# Side-chain changes in a minibinder against an HTH luxR-type domain-containing protein

The target is an HTH luxR-type domain-containing protein from Rhodospirillales.

Target sequence: MYEHLSQSIAREVLRLALQIAPTLGQASPGGQAISGDAEATARSKDTSLRFYRQRLLALDRGLTGREIDVCTRALAGMTAEGIALELEIKKSSVVTYRKRAYERLGISSQHELFRLLA

Starting binder, 73 residues: SPIFQRQVEEIIGALEVNYEFARTNPTFKHYAAPFKGFIRRLENAKSEDEKARILIELKPVLERFRADLRAAQ

Here is the predicted structure of the unmutated complex.
């Protein structure tokens, strides 16, 4: 009985925390509340990328390094254009890596990606 | 339970993301200390029962944070 309650609360809290993560990415575009602190913003992004990387690797679906690079940045709220610039690849390559990653994961949308990570 | 322990580790990871966001965003900076506190408590807890009680306390804080984030959008 107590193990069931513990797993139930843990599942609820994890789902809630993962719902918040996409909101954090969307909250930063042009309305960033932190003015003049580019290093703190970069550290916050790095923390998000490490978190998503760990979760994608834990799925153990054979994602390549580039597929992980693209998916983590998409989960962190970056546009395809922003991902392409950061990774120094073409936007069309970003689209291709996402498509390949989704095929390996058996999904077709970013919403499904978030659900898979929950 | 291995499943529960993994869930707690994943929650700690998600809290680290929330903590860094709150710490770097003046509107939400007042969430930083609570989130850091929950991370420390979960890392130091010795039993599944203790961790579960911490998660029960954490849930409404995350719900409030989500509500505040949505209101700011």
């Amino acid at each position: 009985m107590y193990e069931h309650l513990s797993q139930s609360i843990a599942r609820e809290v994890l789902r809630l925390a993962l719902q918040i993560a996409p909101t954090l990415g969307q909250a930063s575009p042009g309305g960033q509340a932190i003015s003049g602190d580019a290093e703190a913003t970069a550290r916050s992004k790095d923390t998000s990328l490490r978190f998503y990387r760990q979760r994608l690797l834990a799925l153990d679906r054979g994602l390549t390094g580039r597929e992980i690079d693209v998916c983590t940045r998409a989960l962190a709220g970056m546009t395809a254009e922003g991902i392409a610039l950061e990774l120094e690849i073409k936007k069309s390559s970003v689209v291709t890596y996402r498509k390949r990653a989704y095929e390996r994961l058996g999904i077709s949308s970013q919403h499904e990606l978030f659900r898979l990570l929950a | 339970s291995p499943i529960f322990q993994r869930q707690v580790e994943e929650i700690i990871g998600a809290l680290e993301v929330n903590y860094e966001f709150a710490r770097t965003n003046p509107t939400f900076k007042h969430y930083a200390a609570p989130f850091k506190g929950f991370i420390r408590r979960l890392e130091n807890a010795k039993s599944e029962d203790e961790k579960a009680r911490i998660l029960i306390e954490l849930k409404p804080v995350l719900e409030r944070f989500r509500a505040d984030l949505r209101a700011a959008q």

Every structure and effect described here comes from computation, with no laboratory measurement behind it.

Trial 1. R23K, in the binder's first helix, is predicted to leave binding about as it is. The change keeps a long, positively charged side chain. Neither version can be placed reliably on the target, so there are no contacts to compare, and the starting design remains the current lead.

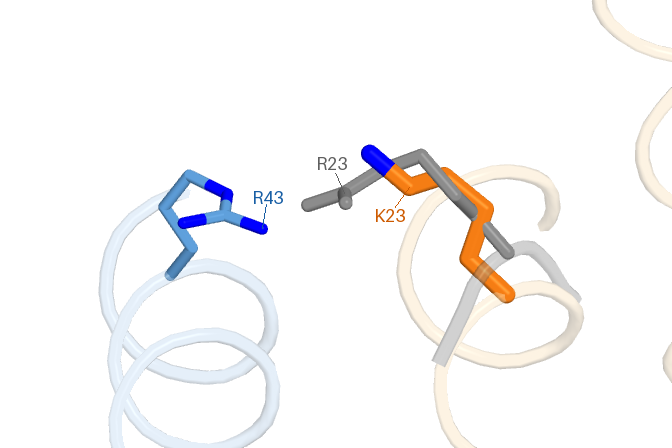
R23K near target Arg43, with the old side chain in gray, the new one in orange and target residues in blue. In every panel, a dashed line is a polar contact in that particular model; the text counts only contacts that most of the models share.

Trial 2. The change E16K, also in helix 1, is computed to be roughly neutral for binding. Reversing the charge leaves the binder's placement as uncertain as before, so the trial says little about which charge suits this position. Glu16 stays.

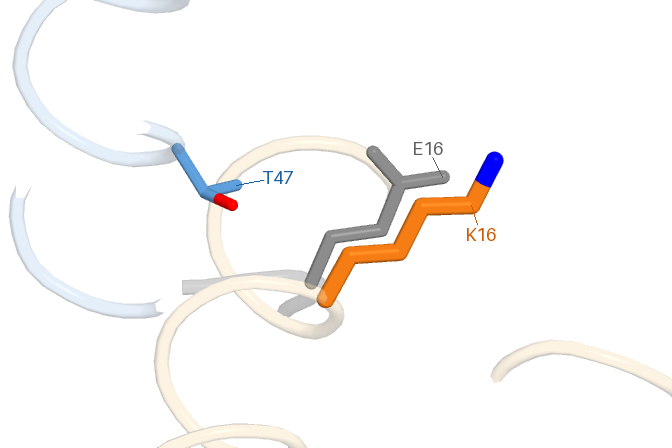
E16K, shown with target Thr47.

Trial 3. The variant with A14L and L55E is predicted to engage the target less strongly than the current lead. It enlarges a small side chain in helix 1 and puts a charge in place of a hydrophobic one in helix 3. With no dependable model of either complex, contacts cannot explain the decline, and both changes are dropped.

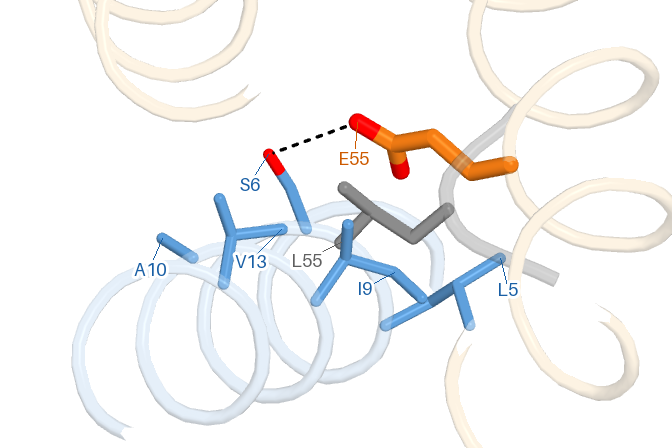
L55E, shown with target Leu5, Ser6, Ile9, Ala10 and Val13.

Trial 4. G13L, in helix 1, makes for a better binder in the prediction. The complex now takes on a defined arrangement, in which Leu13 lightly brushes target Thr47, Arg50 and Gln54. Leucine favors a helix more than glycine does and offers a nonpolar surface, so it may both steady the binder and help seat it. This variant becomes the current lead.

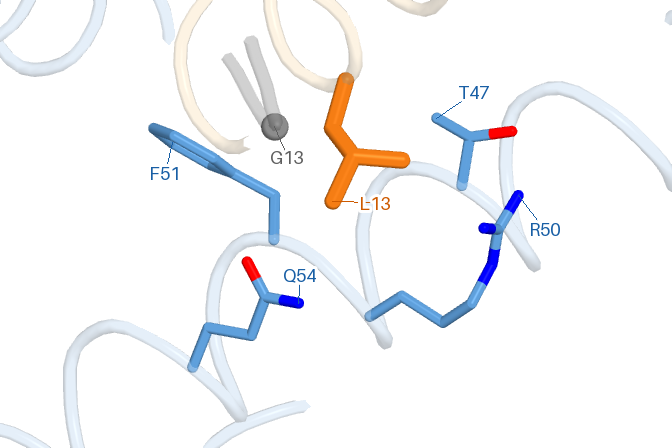
G13L, shown with target Thr47, Arg50, Phe51 and Gln54.

Trial 5. Introducing Q5P is expected to lower binding. Binder Gln5 has no consistent contact with the target, yet with proline the binder loses its defined placement. Proline lacks the backbone amide hydrogen that a helix uses, so the likely cause is distortion of helix 1. The change is discarded.

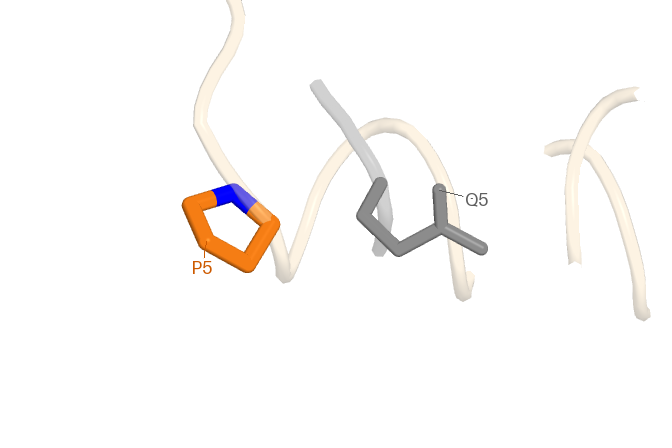
Q5P, with no target residue near enough to be drawn.

Trial 6. R70K, late in helix 3, is probably a neutral change, according to the prediction. Binder Arg70 only grazes target Thr23, and lysine makes no lasting contact. Elsewhere, binder Ser1 gains a hydrogen bond to target Glu3 and binder Thr24 meets target Ala40, with no net benefit. The current lead keeps Arg70.

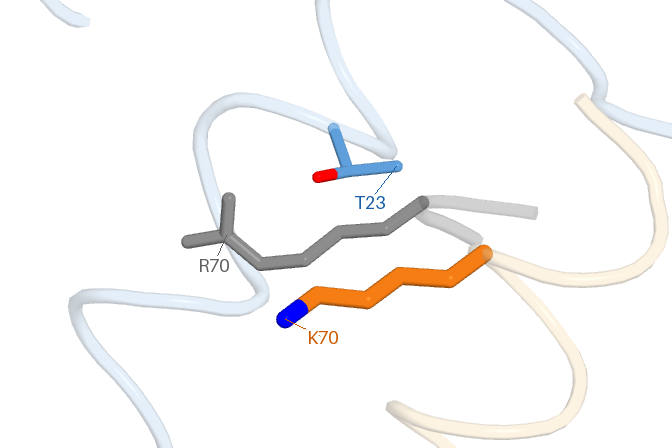
R70K, shown with target Thr23.

Trial 7. Together, E10V and A52I are predicted to weaken binding. In the current lead, binder Glu10 lies against target Leu14 and forms a salt bridge with target Arg55, while binder Ala52 touches target Ser6. The variant has no reliable placement. Valine is a poor helix former and isoleucine may crowd a site that fits alanine, but the two effects cannot be separated. Neither change is kept.

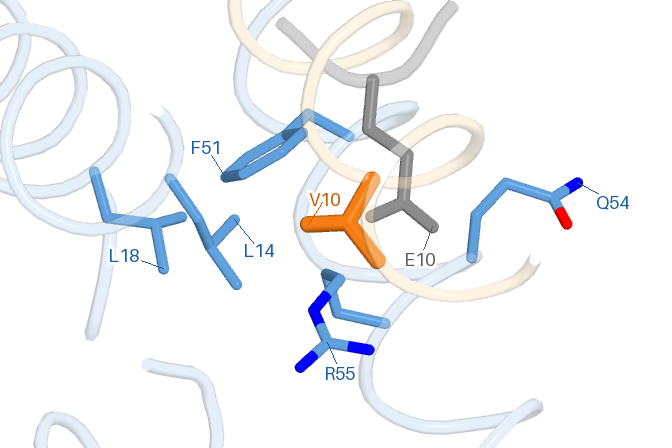
E10V, shown with target Leu14, Leu18, Phe51, Gln54 and Arg55.

Trial 8. The pair S1N and L62F is computed to stabilize binding. At the binder's N-terminus, asparagine keeps serine's hydrogen bond to target Gln7. In helix 3, Leu62 rests on target Leu16 and Ile20, and the larger phenylalanine also reaches Val13. Binder Gln7 and Glu48 gain hydrogen bonds to the target, while binder Leu55 loses contact with Val13. Fuller coverage of this hydrophobic patch is a plausible explanation, although neither change is tested alone. Both enter the current lead.

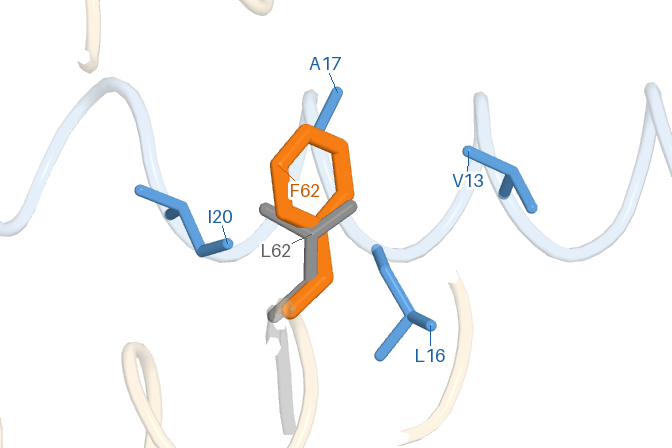
L62F, shown with target Val13, Leu16, Ala17 and Ile20.

Trial 9. The variant with I3V and R66K is predicted to engage the target about as strongly as the current lead. Binder Val3 touches target Gln7 as isoleucine does. Lys66, like arginine, lies along target Leu16 and Ile20 and hydrogen-bonds to Gln19. These conservative replacements preserve the local contacts, though binder Glu48 loses its hydrogen bond to target Ser6. Neither is carried forward.

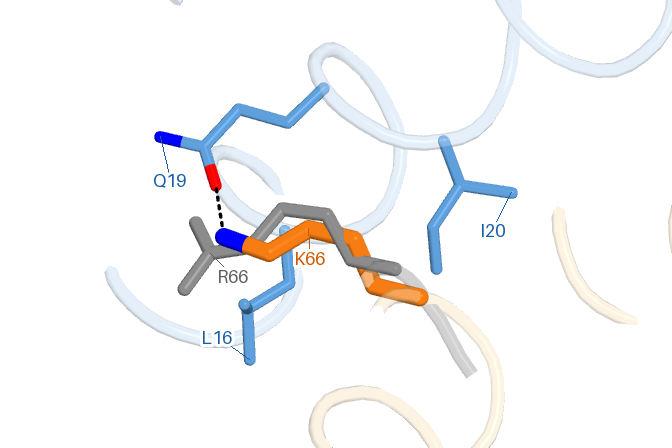
R66K, shown with target Leu16, Gln19 and Ile20.

Trial 10. R23D makes for an essentially unchanged binder in the prediction. Binder Arg23 sits near target Arg43, another positive charge. Aspartate removes that repulsion but forms no stable contact of its own, and binder Glu20 loses its salt bridge to Arg43. The two effects may cancel, and Arg23 stays.

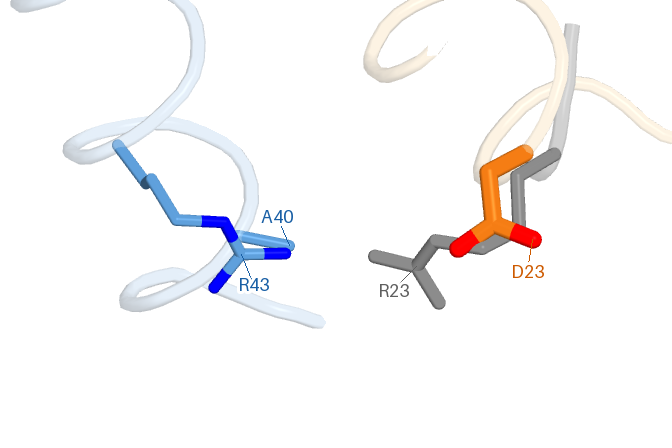
R23D, shown with target Ala40 and Arg43.

Trial 11. Introducing N1T is expected to leave binding largely intact. The binder's first residue trades its hydrogen bond to target Gln7 for contact with target Glu3. Binder Gln73 gains a hydrogen bond to target Gln26, while binder Glu48 comes away from target Ser6. These peripheral contacts appear interchangeable, and the current lead keeps Asn1.

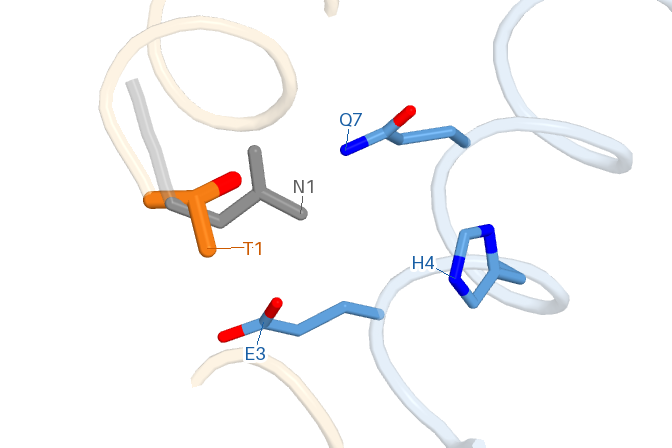
N1T, shown with target Glu3, His4 and Gln7.

Trial 12. Q7Y with E10L is probably neutral for predicted binding. Binder Gln7 hydrogen-bonds to the backbone of target Gln7 and also touches Ala10 and Leu14, whereas tyrosine keeps only the Ala10 contact. Leu10 gives up the salt bridge to target Arg55 but lies against Leu14, Phe51, Gln54 and Arg55. The binder shifts, bringing its Ala14 and Leu15 onto target Val13 and drawing its Ile3 and Phe4 off target Gln7. New nonpolar contact may offset the lost polar bonds. Neither change is adopted.

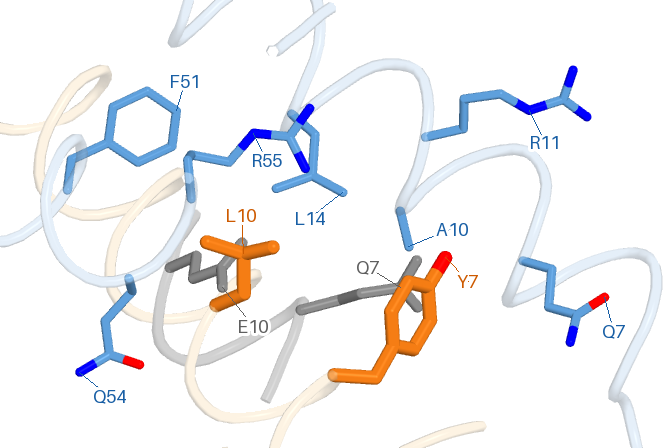
Q7Y and E10L, shown with target Gln7, Ala10, Arg11, Leu14, Phe51, Gln54 and Arg55.

Trial 13. N1E and K59L together are predicted to leave binding about the same. Binder Glu1 retains the hydrogen bond to target Gln7. In helix 3, Lys59 touches target Ile9 and pairs with Glu12, whereas leucine lies against Glu12, Val13 and Leu16. Binder Arg66 ends up near the similarly charged target Arg15, and binder Glu48 and Leu55 lose contacts. Gains and losses appear to balance, and the current lead stands.

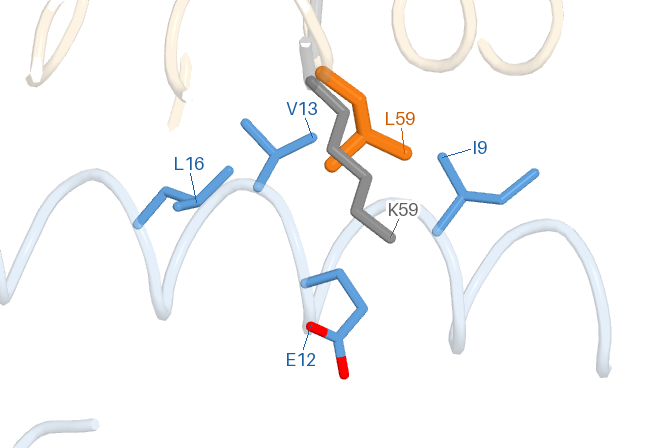
K59L, shown with target Ile9, Glu12, Val13 and Leu16.

Trial 14. The change E10M is computed to have little effect on binding. Methionine replaces the salt bridge to target Arg55 with nonpolar contact against Leu14 and Arg55, and binder Glu48 loses its hydrogen bond to target Ser6. As a single change, it indicates that this salt bridge is dispensable when a long hydrophobic side chain takes its place. Glu10 stays.

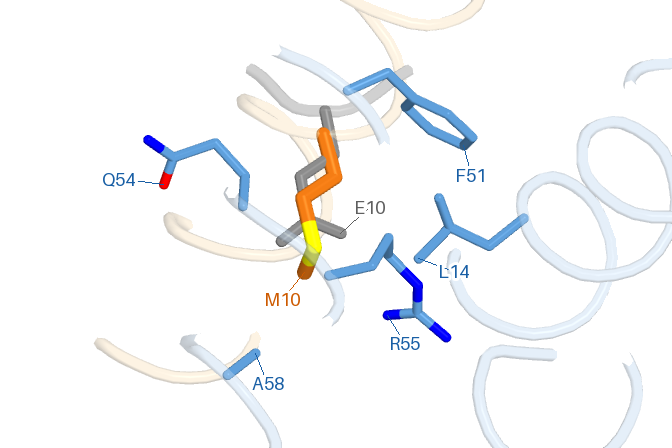
E10M, shown with target Leu14, Phe51, Gln54, Arg55 and Ala58.

Trial 15. The L58Y variant is predicted to engage the target far less strongly than the current lead. Binder Leu58, in helix 3, touches target Val13, and with tyrosine the complex no longer has a dependable arrangement. A bulky ring with a polar hydroxyl may not fit here, disturbing either the interface or the binder's own core. The change is rejected.

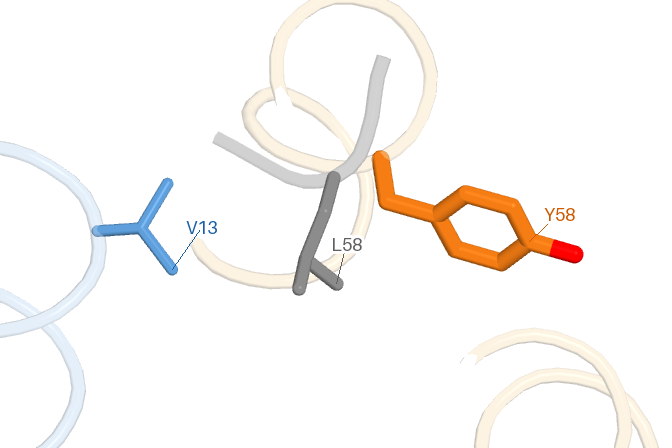
L58Y, shown with target Val13.

Trial 16. Q7L with F62L makes for a worse binder in the prediction. Binder Leu7 touches target Ala10 and Arg11 but cannot make glutamine's hydrogen bond. Leu62 keeps target Leu16 and Ile20 and exchanges Val13 for Ala17. The binder shifts, its Leu13 and Val17 lose contacts around target Thr47 to Arg50, and its Glu63 approaches the similarly charged target Glu12. The result fits a benefit from Phe62, but either change could contribute. Both are dropped.

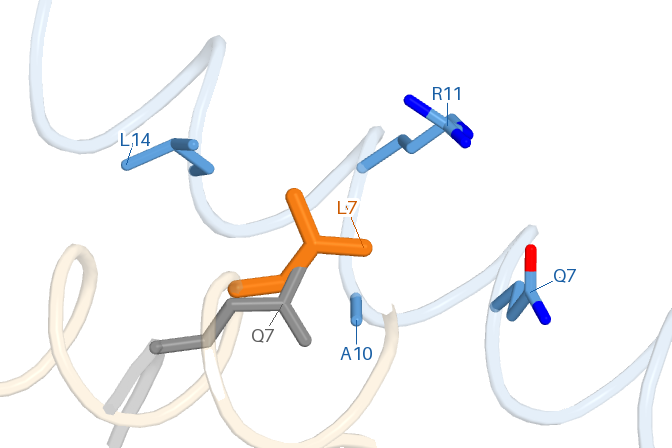
Q7L, shown with target Gln7, Ala10, Arg11 and Leu14.

Trial 17. Introducing N18A, in helix 1, is expected to raise binding by a large margin. Binder Asn18 only skims target Ile20 and Leu24, and alanine just reaches Ile20. The binder repositions: its Ile3 and Phe4 leave target Gln7 for Glu3 and Tyr2, respectively, and its Gln7 gains a hydrogen bond to target Ser6. Alanine's own slight contact does not explain the gain. Removing a polar amide beside hydrophobic residues, along with a stronger helix preference, may allow a better overall fit. This variant becomes the current lead.

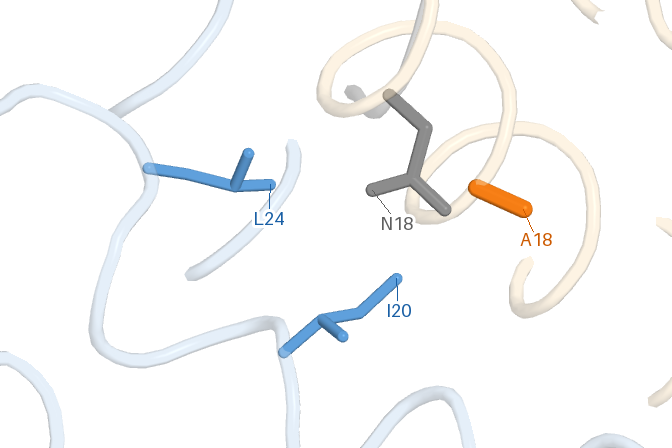
N18A, shown with target Ile20 and Leu24.

Trial 18. A14L with F65A probably gives a far worse binder, by the prediction. Binder Ala14 sits against target Val13 and Leu14, and leucine extends to Ala17 and Phe51 as well. Binder Phe65 covers target Leu16 and Ile20, which alanine no longer holds. Binder Leu69 also moves from target Leu16 to Gln19, and binder Glu10 leaves target Leu14. Losing the ring may uncover the hydrophobic patch, but crowding by binder Leu14 is also possible, since A14L also appears in the weaker variant of trial 3. Neither change is kept.

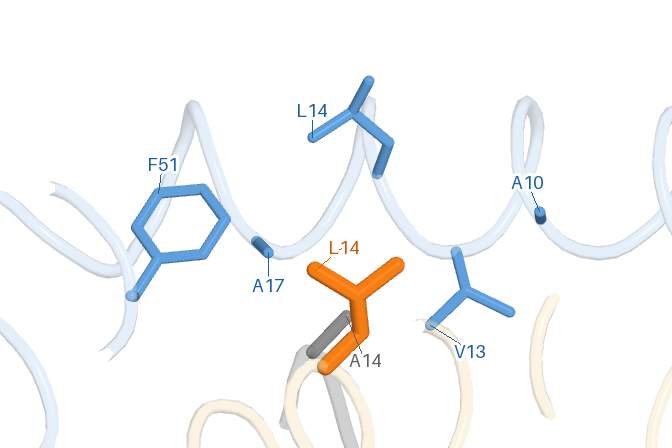
A14L, shown with target Ala10, Val13, Leu14, Ala17 and Phe51.

The best design overall is that of trial 17, carrying S1N, G13L, N18A and L62F. Its modelled interface is confident, and its predicted binding is far better than that of the starting design.

Final binder: NPIFQRQVEEIILALEVAYEFARTNPTFKHYAAPFKGFIRRLENAKSEDEKARILIELKPVFERFRADLRAAQ

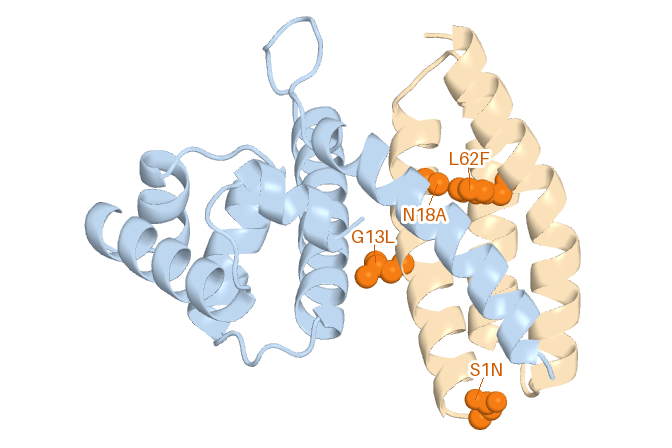
The final complex, with the target in pale blue, the binder in pale orange and side chains that differ from the start as orange spheres.

The predictions favor a binder that lays helices 1 and 3 across the target's hydrophobic face. On helix 3, the aromatic Phe62 and Phe65 together cover target Val13, Leu16 and Ile20, supported by Leu69. On helix 1, Leu13 meets target Arg50, Phe51 and Gln54, while Ile11, Ala14, Val17 and Phe21 follow the nonpolar strip from target Ile9 to Leu24. The clearest single-change gains come from leucine at binder position 13 and a small, nonpolar alanine at 18.

Polar contacts surround this center. Binder Gln7 hydrogen-bonds to target Ser6 and Gln7, and binder Glu10, Glu16 and Arg66 pair with target Arg55, Arg50 and Glu12, respectively, although a salt bridge alone does not make a residue essential. Binder position 10 accepts glutamate, methionine or leucine, and positions 1, 23 and 70 tolerate the replacements tried.

The predictions argue against proline at binder position 5 and tyrosine at 58. With less certainty, because the changes come in pairs, they also disfavor enlarging Ala14 or Ala52, placing valine at 10 or leucine at 7, charging Leu55, and shrinking Phe62 or Phe65.